A minibinder for a winged helix-turn-helix protein

The starting design is a helical minibinder of 94 residues. Its target is a winged helix-turn-helix domain-containing protein from Eubacteriales, possibly just one domain of it. All structures and binding effects here, however believable, are computed and have not been measured.

Target: MSQCEKIIRYMKDFGSITTMQAFDDLDITRLSARIYDLKALGYKIKTETVKRRNRYGEKKVYFKYSLEETA

Starting design: SEEEERNREVIEEIKRLLRKLLRIVEEKGSDAKEDVFETLKKILDLINAYGSQDHRKLKRVIDVIDERVDNYGNSSDPDIFKSVAEKMLRALNQ

Modelled complex:
Amino acid sequence: MSQCEKIIRYMKDFGSITTMQAFDDLDITRLSARIYDLKALGYKIKTETVKRRNRYGEKKVYFKYSLEETA
Amino acid sequence: SEEEERNREVIEEIKRLLRKLLRIVEEKGSDAKEDVFETLKKILDLINAYGSQDHRKLKRVIDVIDERVDNYGNSSDPDIFKSVAEKMLRALNQ
């Protein structure tokens, strides 16, 4: 199963995928490049910036990707 | 071609965003982290909406995001923010 196929399955199963999830769950280290490939194949993918603070008050920022519901 | 013109326009807009980001980093230092990610999102959206598949320069910009931002995503070091933007600008100017 290709990395792009794994990402699509992941988003269908869990609703979205983040950079850390791609690494931890799928061993994918180049998520942004795979999203570029998926969009070139015709998938409609929403990109969101997620902002959190850890318990030490430090900002943690990352991208979250999900399949768009389109007609 | 129309495709080549569209890619040139995308590249010029990415350069504009990166130059603006460098000014923001200079002004805000470590407080620019959210601005960095918002700019990178705009760049990704431009490439994915209007960029050609397998465009060498656009792929290099995406590679910088994967290599530098994911490795330094928790960093608030403004030199890293500057380095990311400058590396992308160099890739677009080659």

The binder's helix 2 lies across the target's strands, with Phe37, Leu40, Lys41 and Leu44 gathered around target Phe63. The following loop hydrogen-bonds through its backbone to target Tyr36, and helix 3 meets the target around Arg30 to Ala33. Mutations are always in the binder, and each variant is made from the best design so far.

1. Q: Would switching to the Asp45Ala variant improve on the starting design?

A: No, it is a predicted setback. Asp45, in helix 2, only grazes target Lys39 and Thr47, yet with alanine the binder cannot be placed reliably. Such faint contacts do not explain the loss.

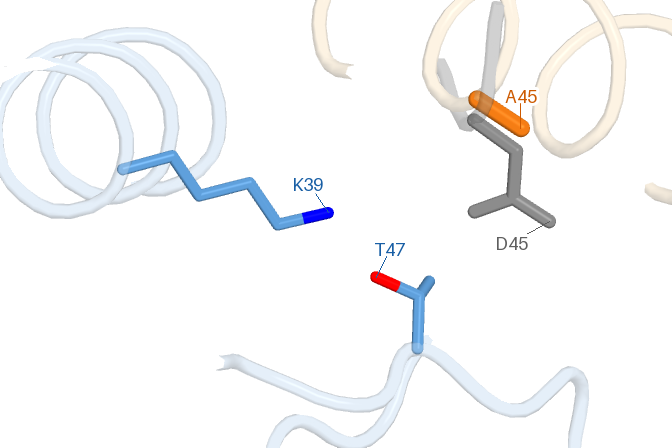
Asp45Ala near target Lys39 and Thr47, with the old side chain gray, the new one orange and target residues blue. Only one of the repeated predictions is pictured each time, with dashes for its possible hydrogen bonds; the text follows the consensus of the predictions, so the two can differ.

2. Q: Could Val69Leu boost affinity for the target?

A: No, predicted binding stays about level. Neither side chain at this helix 3 position keeps hold of the target. Elsewhere, Lys41 leaves target Phe63 and Asp63 loses its salt bridge to target Arg30, at no evident cost.

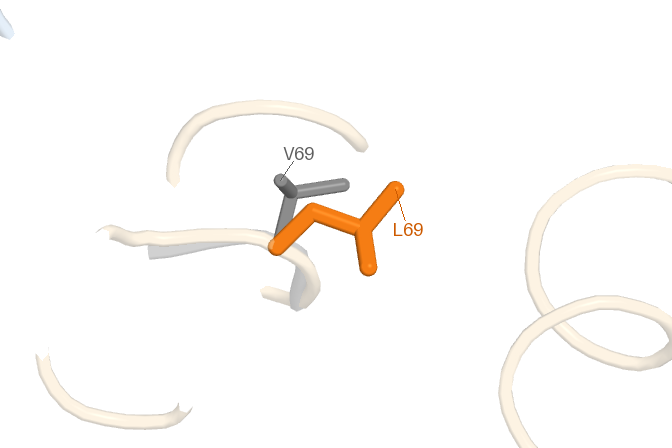
Val69Leu, with no target residue near enough to draw.

3. Q: Would a variant with Phe37Tyr, Asp54Thr and Asp66Glu bind less well than the best design so far?

A: Yes, it is predicted to bind far less well, with no dependable pose. Phe37 had rested against target Val61, Tyr62 and Phe63, the Asp54 backbone had bonded to target Tyr36, and Asp66 had hydrogen-bonded to the backbone of target Leu31, Ser32 and Ala33. An added hydroxyl or a longer acid might upset these fits, but the mutations cannot be judged separately.

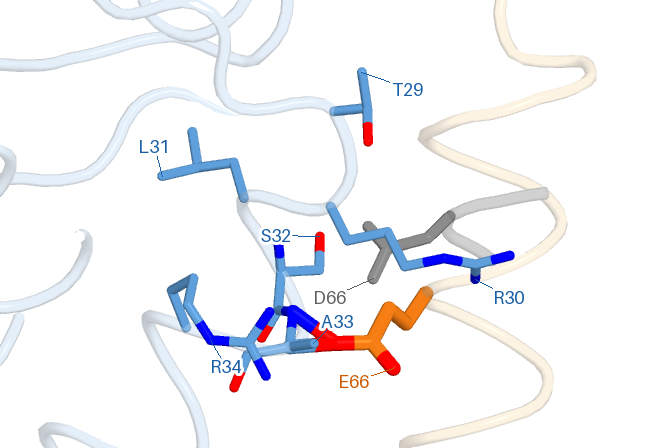
Asp66Glu beside target Thr29 through Arg34.

4. Q: Would adopting Val25Ile give us a better design?

A: No, it is predicted to be a lateral move. Position 25 is in helix 1, where neither valine nor the larger isoleucine steadily touches the target.

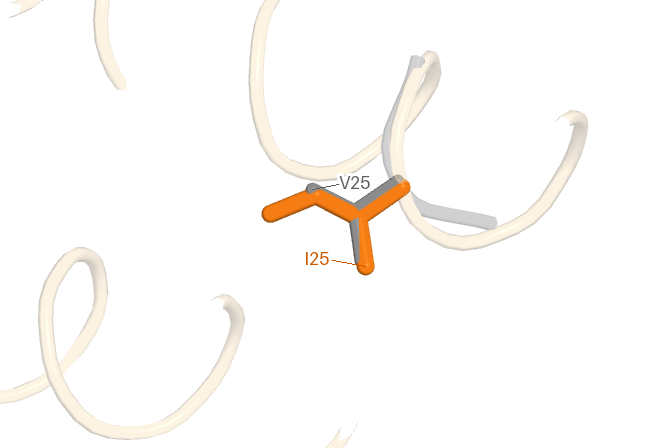
Val25Ile, with no target residue in range.

5. Q: Could Glu34Ala with Lys41His strengthen binding?

A: No, predicted binding drops sharply and the pose becomes uncertain. In helix 2, Glu34 had lain against target Lys51 and Lys59, and Lys41 against target Thr47 and Phe63. Losing an acid beside the lysines, or a long flexible chain over the strands, could be responsible.

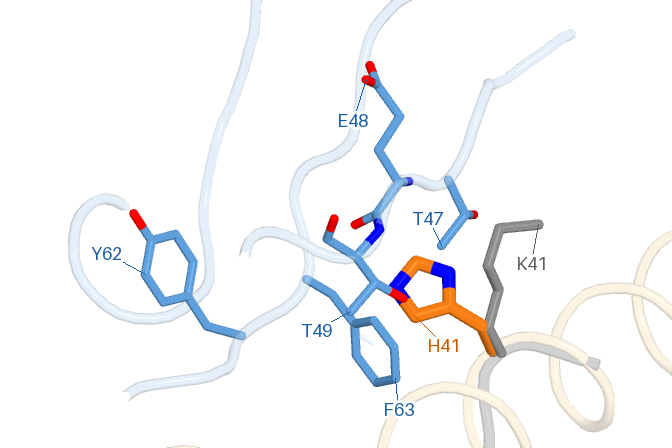
Lys41His, overlaid on the earlier design's pose, near target Thr47, Thr49 and Phe63.

6. Q: Would the Asp63Ala variant bind less well?

A: No, about as well, by prediction. Alanine gives up the salt bridge from helix 3 to target Arg30 and makes no lasting contact instead, so that charge pair seems dispensable.

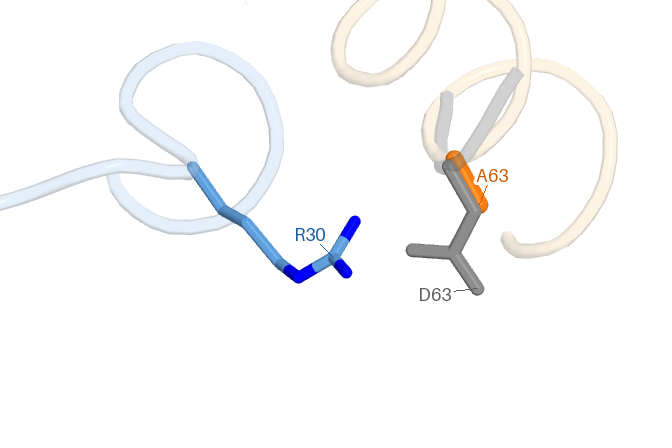
Asp63Ala beside target Arg30.

7. Q: Would a variant combining Lys33Ala, Glu34Asn and Phe37Leu be an improvement?

A: No, it is a large predicted setback, with no trustworthy placement. These helix 2 residues had covered target Lys51 and Lys59, along with Val61 to Phe63. Shrinking all three and removing two charges may leave too little grip on the strands.

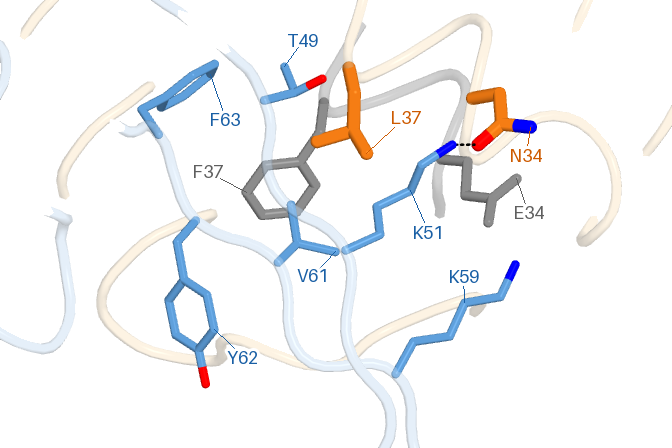
Phe37Leu and Glu34Asn near target Lys51, Lys59, Val61 and Phe63.

8. Q: Could Lys59Arg, Val69Leu and Asp70Leu together raise affinity?

A: Yes, predicted binding rises greatly, and this becomes the best design so far. In helix 3, Arg59 keeps lysine's contact with target Tyr36 and adds a salt bridge to target Asp37, despite the like charge of target Arg34 nearby. Leu69 now reaches target Phe63. Position 70 trades target Thr19 for Phe23 and Thr29, a patch that plausibly suits leucine better than an acid. Val69Leu was neutral alone, so the gain seems to need at least one of its companions.

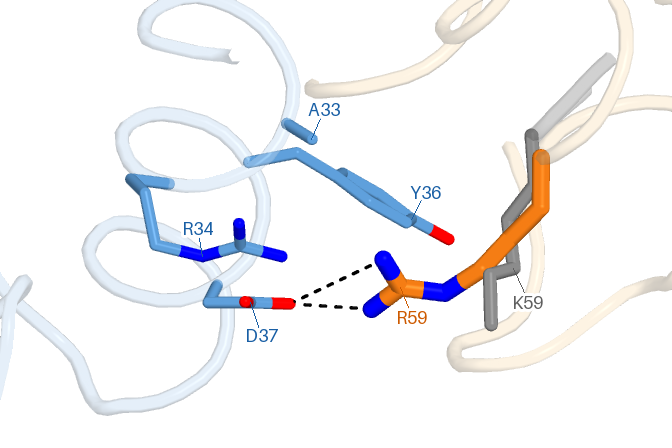
Lys59Arg among target Ala33, Arg34, Tyr36 and Asp37.

9. Q: Would a variant with Phe37Gly and Gln53Met bind less well?

A: Yes, far less well in the prediction, which finds no convincing pose. Glycine removes the ring lying on target Val61 to Phe63 and tends to loosen helices. That is a plausible cause, although the loop's Gln53, which touched target Tyr36, changes too.

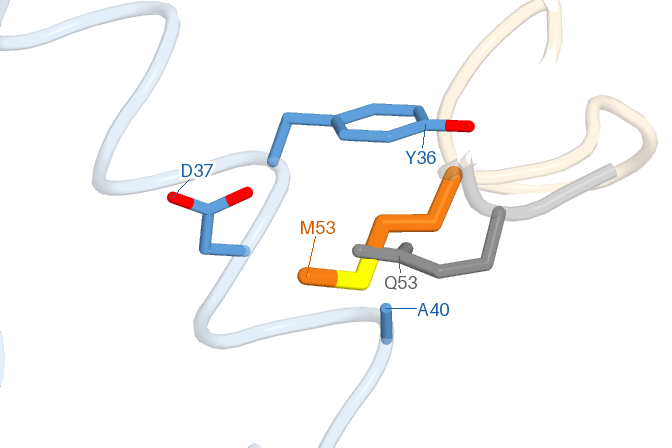
Gln53Met near target Tyr36, Asp37 and Ala40.

10. Q: Would taking up Lys33Leu improve the design?

A: Yes, it is a predicted improvement and is carried forward. Leucine in helix 2 loses lysine's hydrogen bond to the backbone of target Lys59 but stays against target Val61. A nonpolar side chain probably suits that valine better, and it removes a positive charge from a lysine-rich neighborhood.

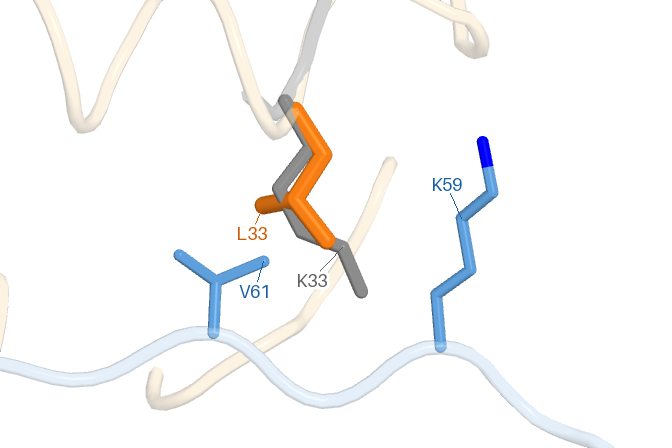
Lys33Leu beside target Lys59 and Val61.

11. Q: Could Asp66Ser with Leu69Lys tighten binding?

A: No, predicted binding falls steeply and no pose is secure. Asp66 had capped the start of a target helix at Leu31 to Ala33, where backbone NH groups welcome a carboxylate. Serine is shorter and uncharged, while lysine brings a charge to where Leu69 met target Phe63. Either could be costly.

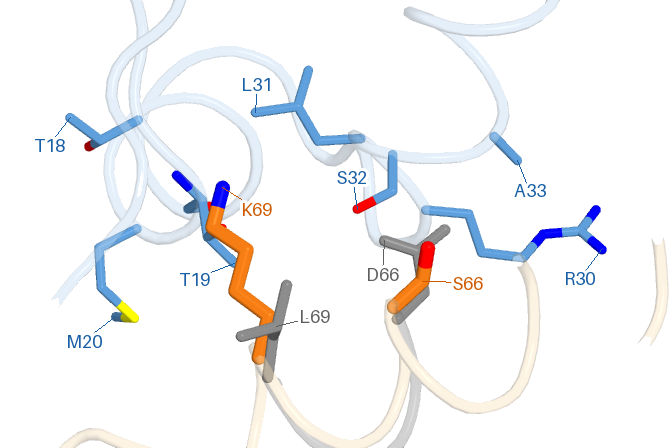
Asp66Ser and Leu69Lys, overlaid on the earlier design's pose, near target Thr19 and Arg30 through Ala33.

12. Q: Would a variant with Asp54His and Leu69Tyr bind less well?

A: Yes, less well, as modelled. The backbone at loop position 54 bonds to target Tyr36 with either side chain. Tyr69, however, meets target Thr19 in place of Phe63, suggesting that the bulkier ring cannot sit where leucine does.

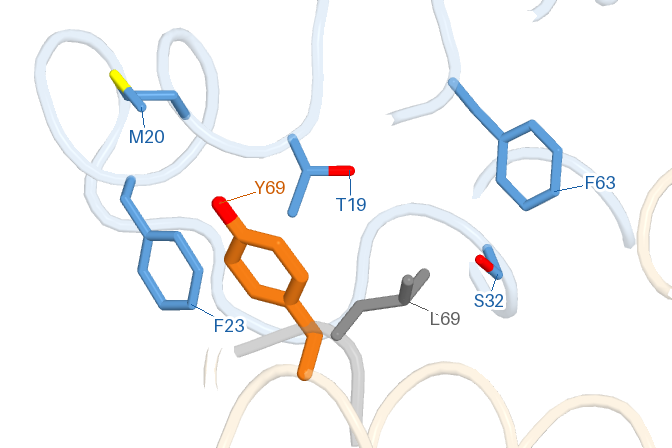
Leu69Tyr near target Thr19, Phe23 and Phe63.

13. Q: Would moving to Phe37Leu with Ile62Leu be a step forward?

A: No, it is a predicted step back. Leu37 retains target Val61 but loses Tyr62 and Phe63. In helix 3, Leu62 stays close to isoleucine's partners, target Ser32, Ala33 and Tyr36. The missing ring seems the likelier cause, though neither mutation is tested alone.

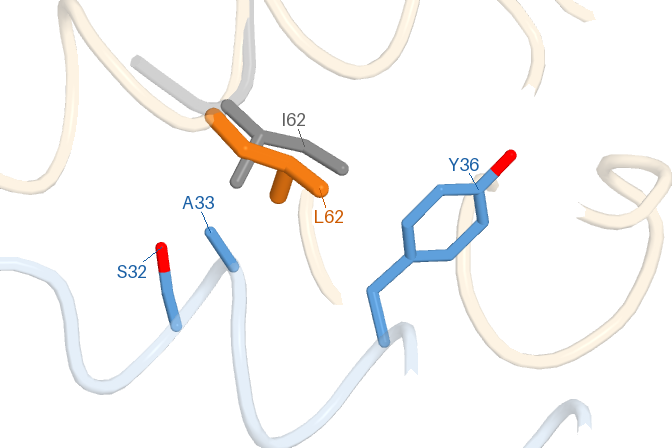
Ile62Leu against target Ser32, Ala33 and Tyr36.

14. Q: Could Asn48Phe with Glu86Arg increase affinity?

A: Yes, predicted binding improves, and both are carried forward. Phe48, in helix 2, keeps asparagine's contacts with target Tyr36 and Lys39 and also reaches target Ile35. The loop gains hydrogen bonds, from Gly51 to target Tyr36 and from Gln53 to target Asp37. Position 86, in helix 4, has no lasting contact either way. Added nonpolar burial is thus the likelier explanation, though the two are not separated.

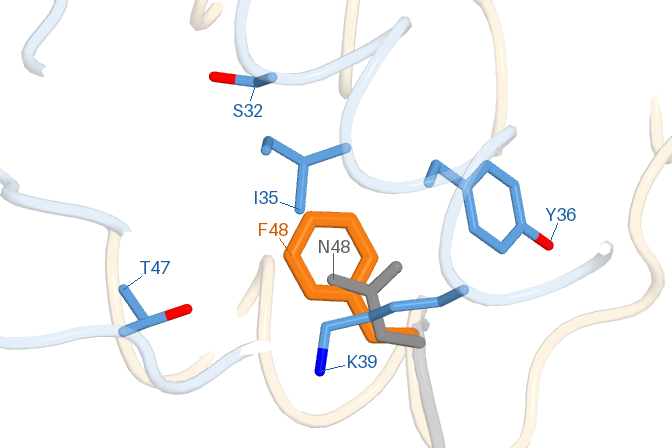
Asn48Phe near target Ile35, Tyr36 and Lys39.

15. Q: Would a variant with Lys20Glu, Gly51Ala and His55Asn bind less well?

A: No, it is expected to bind about as well, and the best design so far stands. Position 20 in helix 1 and position 55 in the loop have no steady partner before or after. Ala51 merely brushes target Tyr36, where glycine had a backbone hydrogen bond, so that bond appears expendable.

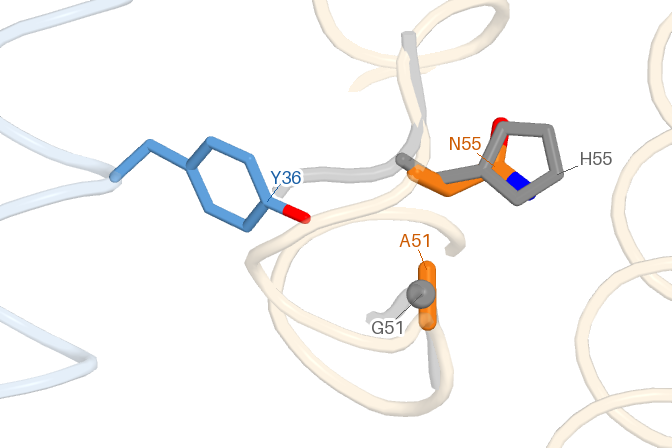
Gly51Ala and His55Asn near target Tyr36.

16. Q: Would a switch to Ser52Asn, Arg59Lys and Ile62Ser improve matters?

A: No, it is a major predicted setback. Asn52 preserves the loop's backbone bond to target Tyr36, and Lys59 preserves the salt bridge to target Asp37. But positions 59 and 62 both lose touch with that tyrosine, and little Ser62 hardly reaches target Ser32 and Ala33. Thinner packing here probably accounts for the decline.

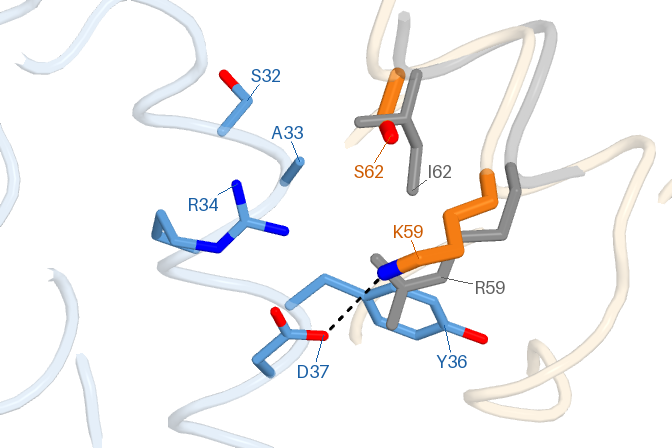
Arg59Lys and Ile62Ser near target Ser32, Ala33, Tyr36 and Asp37.

17. Q: Could Lys20Glu on its own boost binding?

A: No, predicted binding holds about level. Neither charge at this helix 1 position engages the target, and Gln53 slips off target Tyr36 without apparent penalty.

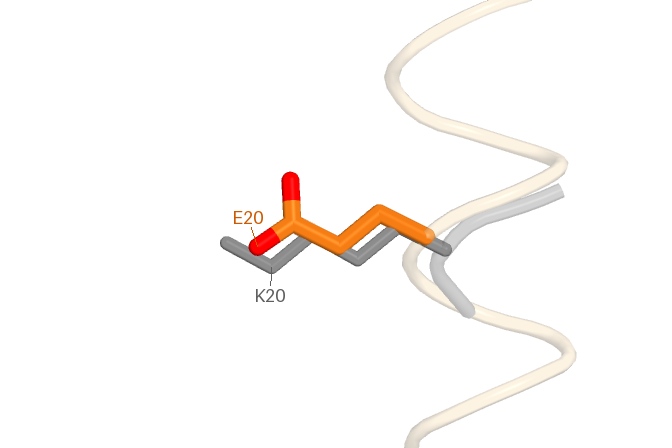
Lys20Glu, with no target residue close enough to show.

The best design overall is variant 14, which carries Lys33Leu, Asn48Phe, Lys59Arg, Val69Leu, Asp70Leu and Glu86Arg. Its interface is modelled with confidence, and it is predicted to bind far better than the starting design.

Final design: SEEEERNREVIEEIKRLLRKLLRIVEEKGSDALEDVFETLKKILDLIFAYGSQDHRKLRRVIDVIDERLLNYGNSSDPDIFKSVARKMLRALNQ

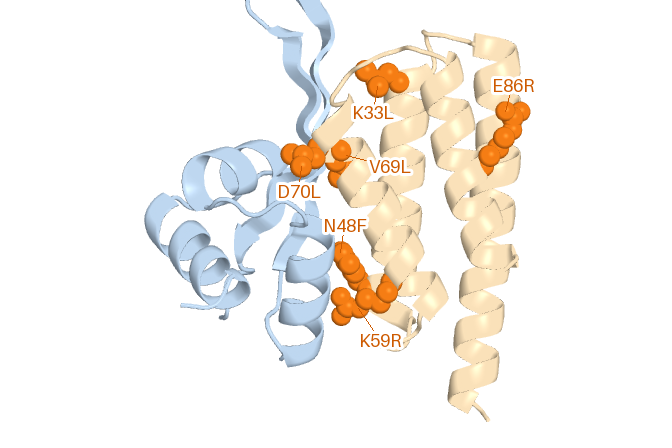
The final complex, with the target pale blue, the binder pale orange and side chains that differ from the start as orange spheres.

The predictions favor a binder that covers the target's nonpolar patches. On the strands, that means phenylalanine at binder position 37 over target Val61 to Phe63, with leucines at 33, 40, 44 and 69. Around target Tyr36 they favor Phe48, Arg59 and Ile62, and beside target Phe23, Leu70. The favored designs also keep polar partners: Asp66 at the start of the target helix, Glu34 by target Lys51 and Lys59, and a positive charge facing target Asp37.

The predictions argue against replacing Phe37 or Asp66, putting serine at 62, or putting lysine or tyrosine at 69, although each was tried only alongside other mutations. They also favor keeping Asp45, for reasons the contacts leave unclear. The salt bridge to target Arg30 and the helix 1 positions tried appear to matter little.